# Shaping a helical minibinder against NusG

The starting design was an 86-residue minibinder that laid its third and fourth helices against strands and loops of the transcription termination/antitermination factor NusG.

Target sequence: MSMYVVQVKPGTDLQVAVLLRKNGHLVRCPQRTMDIRKNGSWNSITEPVFPGYLFLEEEIDRQKYDSVVRADGVIGFLKVSGCTLGKLQPHEEAYIRWLWNGGKPIAPSRIYTTLQGDKMVLSGVLREYWNNVVRLDLRQRRARVRLSICGHDYTVTLPVIGI

Starting binder: DELEKFYIFILKAANNGNYDPFYRFRLNFDDDFLRRFFRFFSDDEFIEFIIKLKKLNDDDDDASDEDKRERRQKIDRLLELYMKNR

This is the structural model for those sequences.
Amino acid sequence: MSMYVVQVKPGTDLQVAVLLRKNGHLVRCPQRTMDIRKNGSWNSITEPVFPGYLFLEEEIDRQKYDSVVRADGVIGFLKVSGCTLGKLQPHEEAYIRWLWNGGKPIAPSRIYTTLQGDKMVLSGVLREYWNNVVRLDLRQRRARVRLSICGHDYTVTLPVIGI
Amino acid sequence: DELEKFYIFILKAANNGNYDPFYRFRLNFDDDFLRRFFRFFSDDEFIEFIIKLKKLNDDDDDASDEDKRERRQKIDRLLELYMKNR
Repeated sequence: MSMYVVQVKPGTDLQVAVLLRKNGHLVRCPQRTMDIRKNGSWNSITEPVFPGYLFLEEEIDRQKYDSVVRADGVIGFLKVSGCTLGKLQPHEEAYIRWLWNGGKPIAPSRIYTTLQGDKMVLSGVLREYWNNVVRLDLRQRRARVRLSICGHDYTVTLPVIGI
Repeated sequence: DELEKFYIFILKAANNGNYDPFYRFRLNFDDDFLRRFFRFFSDDEFIEFIIKLKKLNDDDDDASDEDKRERRQKIDRLLELYMKNR
């Protein structure tokens, strides 16, 4: 089973994902539930981890290719240097499966800070790939994770909460 | 069960500023025993215990800063040992 990156119109991620699934495609749209500080209180929003991008998990032939690119809202398969038709390498597929989180939006990872300042991940997806975290901002409840995808370094933001 | 009664007892004592039951638990058992003992907690149960114990220590206005630091160091060490076991 191969995995491909499909670009969609920004803001239409979930609608296009539903459309593609109705047309028989196995499509993943990883989501995260982020805490946002507003007027002195915290509110949660759920949004795509990769705005404007969907991940197609199937073997592509001409009929499937045409079906995907003809769907309303689809821009096309990703075209970047080192990535034919946005086809992911196995380690990149592992990142997307990790962020897919079994189809559930990624909840904040709970981060414990010891008295000496050491960080421990008590729960959440950041128990994996902790070494890829390049910035941890517990005040804003954000972690920035660097991933190498399609020959480029991408920084994805994931939710955290300090314990 | 007996594990639930045990940590509730420790938390009730800590709420009254008495950490002797927590210290007696940690001091009376070596790291190997504690690791075997921890296998009977769910992760959620143990993590909740640690968070509550830390909060009770942080909120203890009657304790000296040195006492609160010592308590926190022992709480951190216990969590560290638990995380190594999973």

All structures and binding outcomes described here were computed, not measured.

Helix 4 of the binder ran across target residues Y112 to L115 and on to M120 and L122, while helix 3 touched the target's Y112, L122 and I163. Each round made a set of swaps in the reference, meaning the best design up to that point.

## Helix 4 and the target's 112–115 segment

Round 1 combined D43W, I47E, R72N and D76V, which in the prediction appeared to compromise binding severely. Binder residues R72 and D76 had each hydrogen-bonded to the target's Y112 and nearby backbone, while I47 had rested on target L122 and D43 had grazed target R127. The variant could not be placed reliably. Lost hydrogen bonds and a charge beside leucine are both plausible causes.

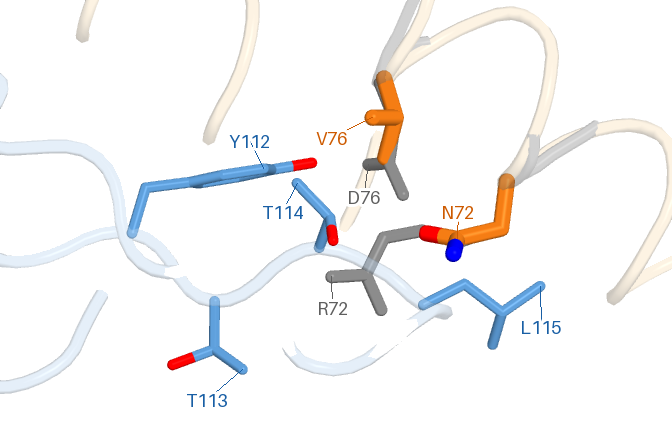
D76V and R72N overlaid on the earlier pose near target Y112 to L115, with old side chains gray, new ones orange and target residues blue. Dashes in these pictures mark polar contacts in a single prediction; the text counts only contacts that most of the models share.

Swapping in R72E and M83F in round 2 was predicted to leave a far weaker binder. Glutamate cannot donate the hydrogen bond that arginine had offered to the target's T113 backbone, and phenylalanine put a rigid ring where flexible methionine had met target M120. No dependable pose emerged to show which mattered.

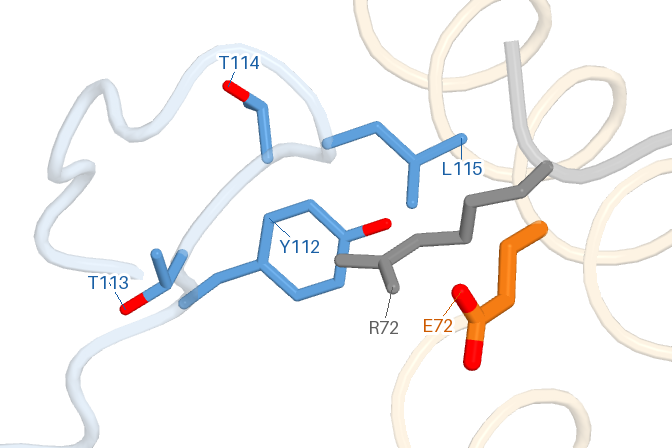
R72E beside target Y112, T113, T114 and L115.

In round 3, the predicted affinity of the R69Q, R72M, L79K and R86Q variant sank far below the reference. Its docking was uncertain. Methionine removed the hydrogen-bond donors at binder position 72, and lysine brought charge to a site that had contacted target Y112, M120 and L122. Either might have outweighed any relief from removing R86's charge near target R127.

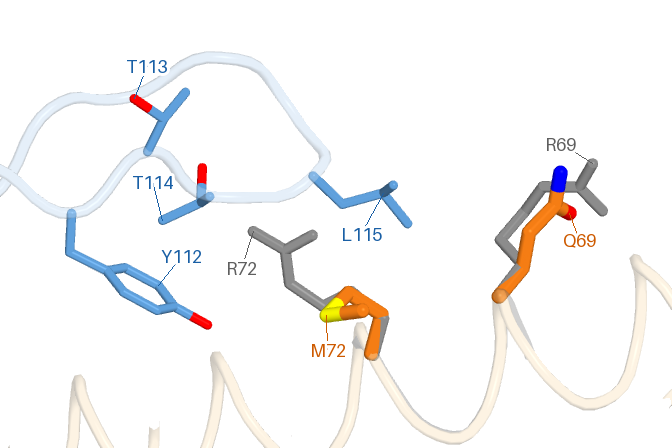
R72M and R69Q overlaid on the earlier pose near target Y112 to L115.

Round 4 tried R69Q and Q73L, and the computed call was no real difference. Both binder positions leaned on the target's loop residue L115 before and after, suggesting that this contact accepts varied side chains. A salt bridge appeared between binder D44 and target R110 without evident net benefit. The starting design remained the reference.

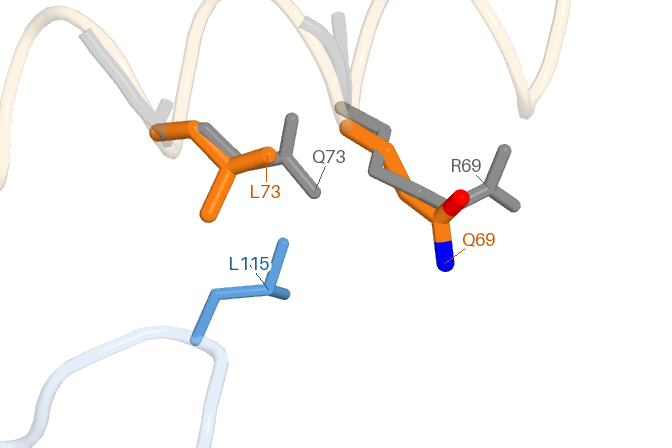
Q73L and R69Q next to target L115.

## Around the target's Y112 and M120

Adding L79F and R86Q in round 5 was expected to make binding much weaker. Binder L79 had fitted against target Y112, M120 and L122, where an aromatic ring may be too bulky. The variant had no convincing bound arrangement, however, and the change at the binder's terminus could also have contributed.

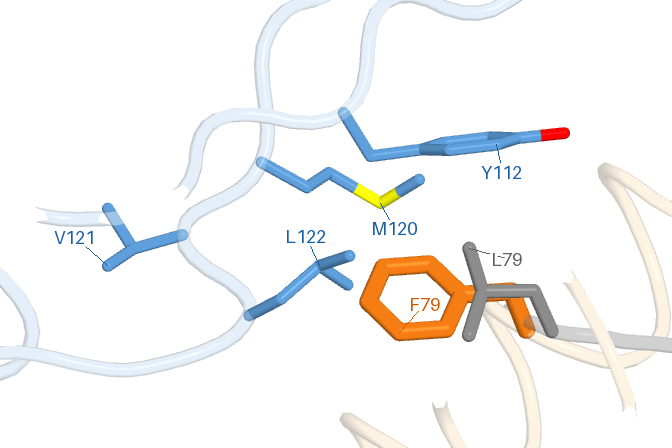
L79F among target Y112, M120, V121 and L122.

Round 6 paired R72E with M83L and appeared to damage modelled binding badly. The pose was again unresolved, despite a milder replacement for the methionine facing target M120. This pointed toward the charge reversal shared with round 2, although R72E was never tested alone.

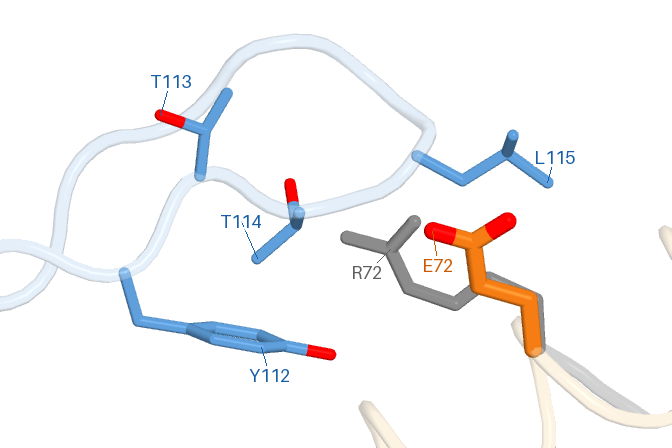
R72E facing target residues Y112 to L115.

Swapping in I51Q, Q73Y, D76I and R86Y in round 7 gave a much poorer predicted binder. On helix 3, a polar amide replaced the isoleucine that had touched target I163. On helix 4, isoleucine could not reproduce D76's hydrogen bonds to target Y112 and the L115 backbone. Without a trustworthy pose, these effects could not be separated from those of the two new tyrosines.

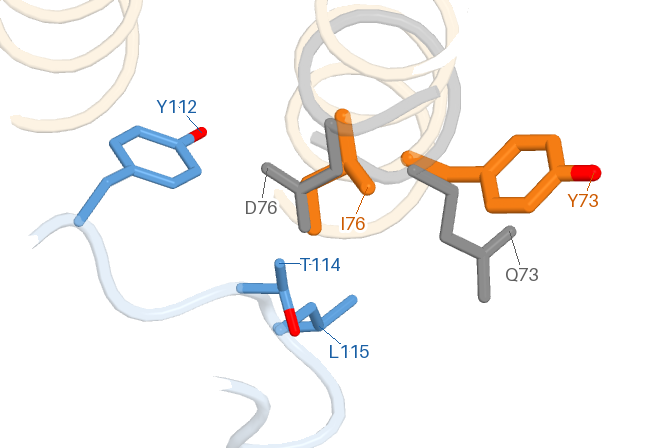
D76I and Q73Y overlaid on the earlier pose near target Y112, T114 and L115.

In round 8, the computed affinity of the Q73I and D76N variant fell far below the reference. No clear binding mode remained. Asparagine is about the size of aspartate, but it is neutral and trades an acceptor oxygen for a donor group. Since binder position 73 had tolerated leucine, the lost carboxylate was the likelier cause, though branched isoleucine might also have fitted poorly.

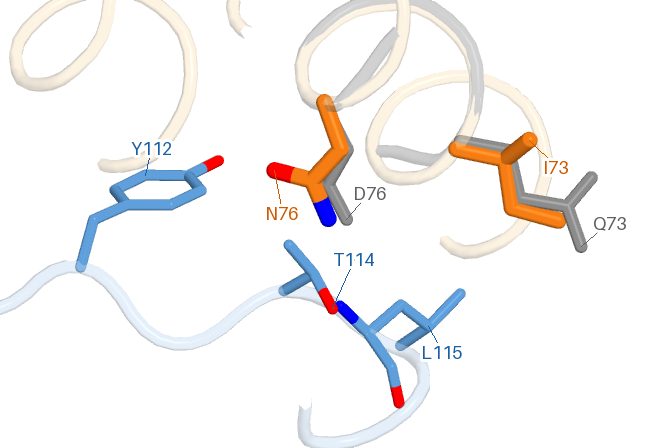
D76N and Q73I overlaid on the earlier pose near target Y112, T114 and L115.

Round 9 tested K54M and R86F, and the predicted call was much worse. K54 on binder helix 3 had lain against target Y112, and the terminal R86 had sat near target R127. Both swaps exchanged a positive charge for a hydrophobic group. The variant lacked a reliable pose, and the old contacts did not explain so large a loss.

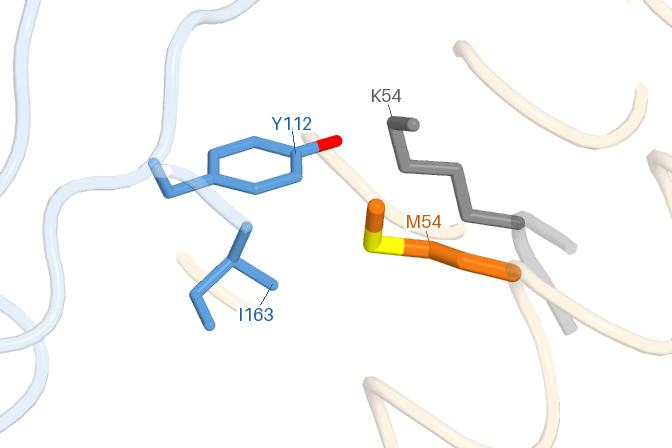
K54M near target Y112 and I163.

Adding R69Q and D76F in round 10 was predicted to weaken binding greatly. Phenylalanine offered bulk but no side-chain hydrogen bonds where binder D76 had met target Y112, T114 and L115, and the complex became uncertain. R69Q had been tolerated in round 4, so D76F was the stronger suspect.

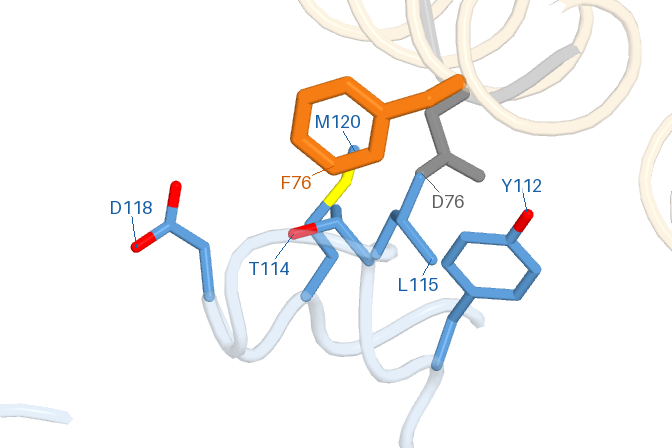
D76F overlaid on the earlier pose near target Y112, T114, L115, D118 and M120.

## Outlying positions and the target's strand face

Round 11 introduced N15D and N85T, which appeared neutral in the prediction. Neither binder position, on helices 1 and 4 respectively, made sustained contact with the target before or after. The starting design was still the reference.

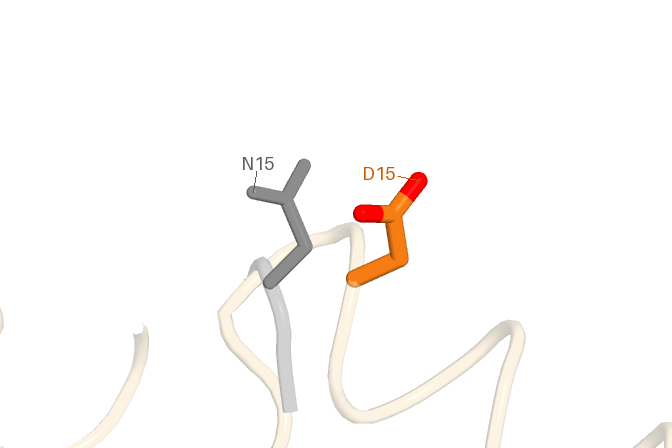
N15D with the old binder overlaid on the new pose and no target residue near enough to draw.

Swapping in N18E and L79V in round 12 produced a stronger predicted binder, which became the reference. Binder loop position 18 had no lasting target contact in either form. The smaller valine at 79 still touched target Y112 and M120 but no longer reached L122.

Elsewhere, binder I47 gained contacts with target R110 and I163, and binder I50 with target Y112. Binder K54 and M83 slipped off target Y112 and M120, respectively. A shorter side chain at 79 may have let the helices settle differently, although the two swaps were not separated.

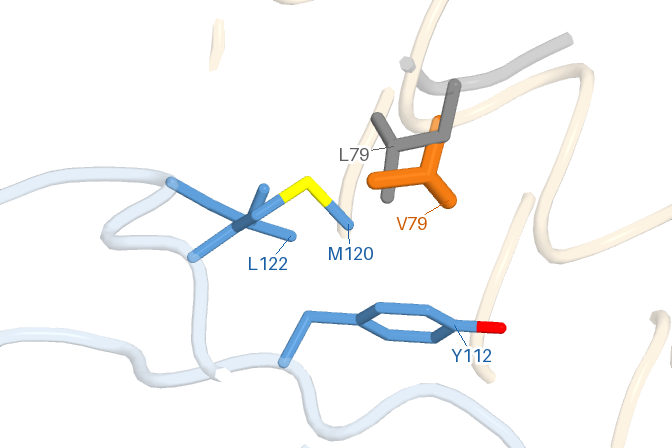
L79V beside target Y112, M120 and L122.

## Helix 3 and the end of helix 4

In round 13, the modelled affinity of the I47M, K54Y, M83L and R86F variant dropped far below the new reference. In that reference, binder I47 lay against target R110, L122 and I163, and M83 against target V121 and L122. Binder K54 hydrogen-bonded to the target backbone at I163, as R86 did at V121 and L122. The aromatic replacements may have disrupted those bonds, but no credible pose was available to confirm it.

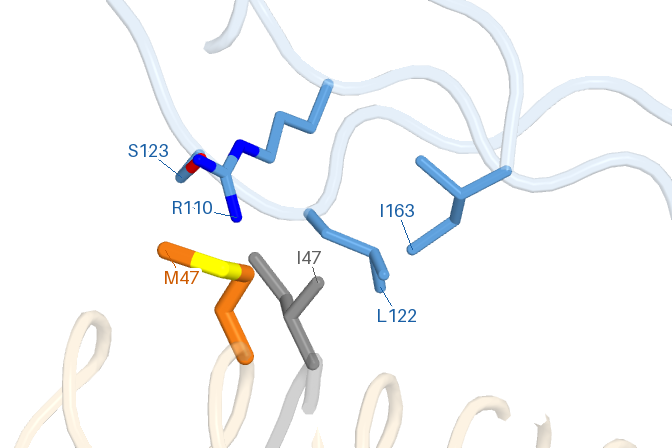
I47M near target R110, L122, S123 and I163.

Round 14 combined Y7K, D43P, I47V and N85S, and the computed call was better, so all four were carried forward. Binder positions 7 and 85 remained outside the interface. Proline at 43 exchanged the reference's salt bridge with target R127 for contact with S123, while valine at 47 kept all of isoleucine's partners.

Binder F46 now met target L122, and binder I75 met target Y112. Binder Y82 gained a hydrogen bond to the target's L122 backbone, while R86 lost its bonds to that strand. Broader packing may have outweighed the lost polar contacts, but no single swap can be credited.

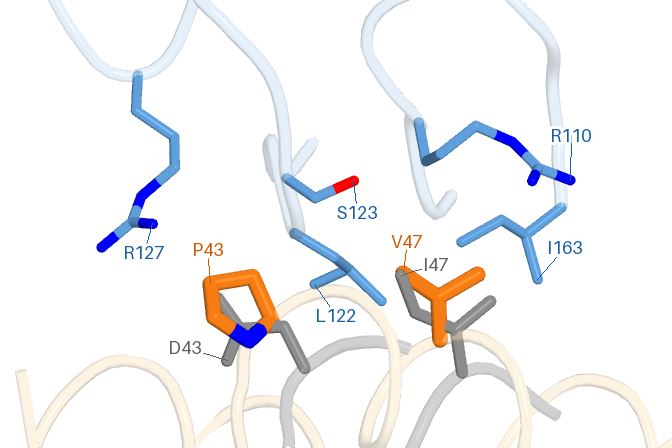
I47V and D43P with target R110, L122, S123, R127 and I163.

Adding D1N and E80R in round 15 was expected to tighten binding, and both were kept. The binder's first residue made no persistent target contact either way. On helix 4, E80 had only brushed target M120 in the reference, whereas arginine packed against it. Its longer side chain plausibly covered the methionine better, though D1N may have contributed.

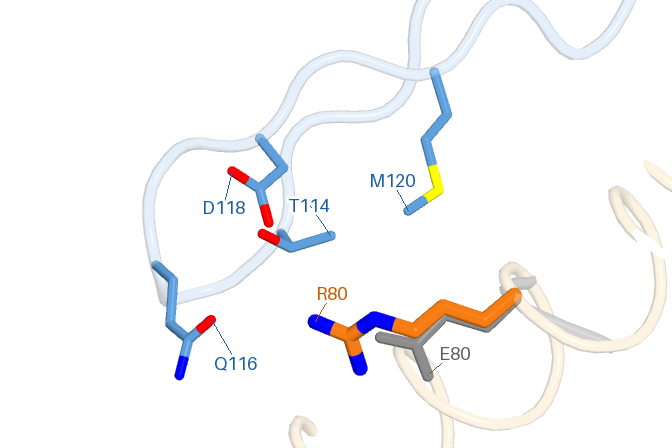
E80R near target T114, Q116, D118 and M120.

## The assembled interface

The best design came from round 15 and carried D1N, Y7K, N18E, D43P, I47V, L79V, E80R and N85S. Its predicted binding was far better than that of the start, and its interface was modelled with confidence.

Final binder: NELEKFKIFILKAANNGEYDPFYRFRLNFDDDFLRRFFRFFSPDEFVEFIIKLKKLNDDDDDASDEDKRERRQKIDRLVRLYMKSR

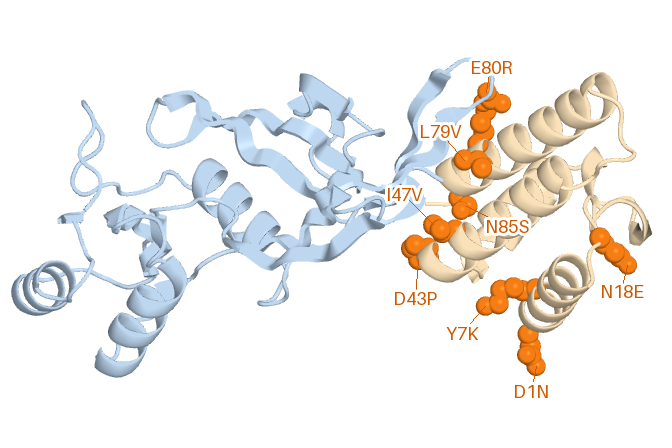
The final complex, with the target pale blue, the binder pale orange and side chains that differ from the start as orange spheres.

The predictions favored a polar anchor on binder helix 4: arginine at 72 and aspartate at 76, hydrogen-bonded to target Y112 and the adjoining backbone. Beside it they favored compact hydrophobic side chains, with valine at 47 and 79, while binder F46, I50, I51, I75, Y82 and M83 covered the target's Y112, M120 to L122, and I163. Proline at 43 and arginine at 80 suited the surrounding surface, and positions 69 and 73 allowed some variation.

The changes to avoid, all judged in combination with other swaps, were replacing binder R72 or D76, placing a ring or a positive charge at 79, and making both K54 and R86 hydrophobic.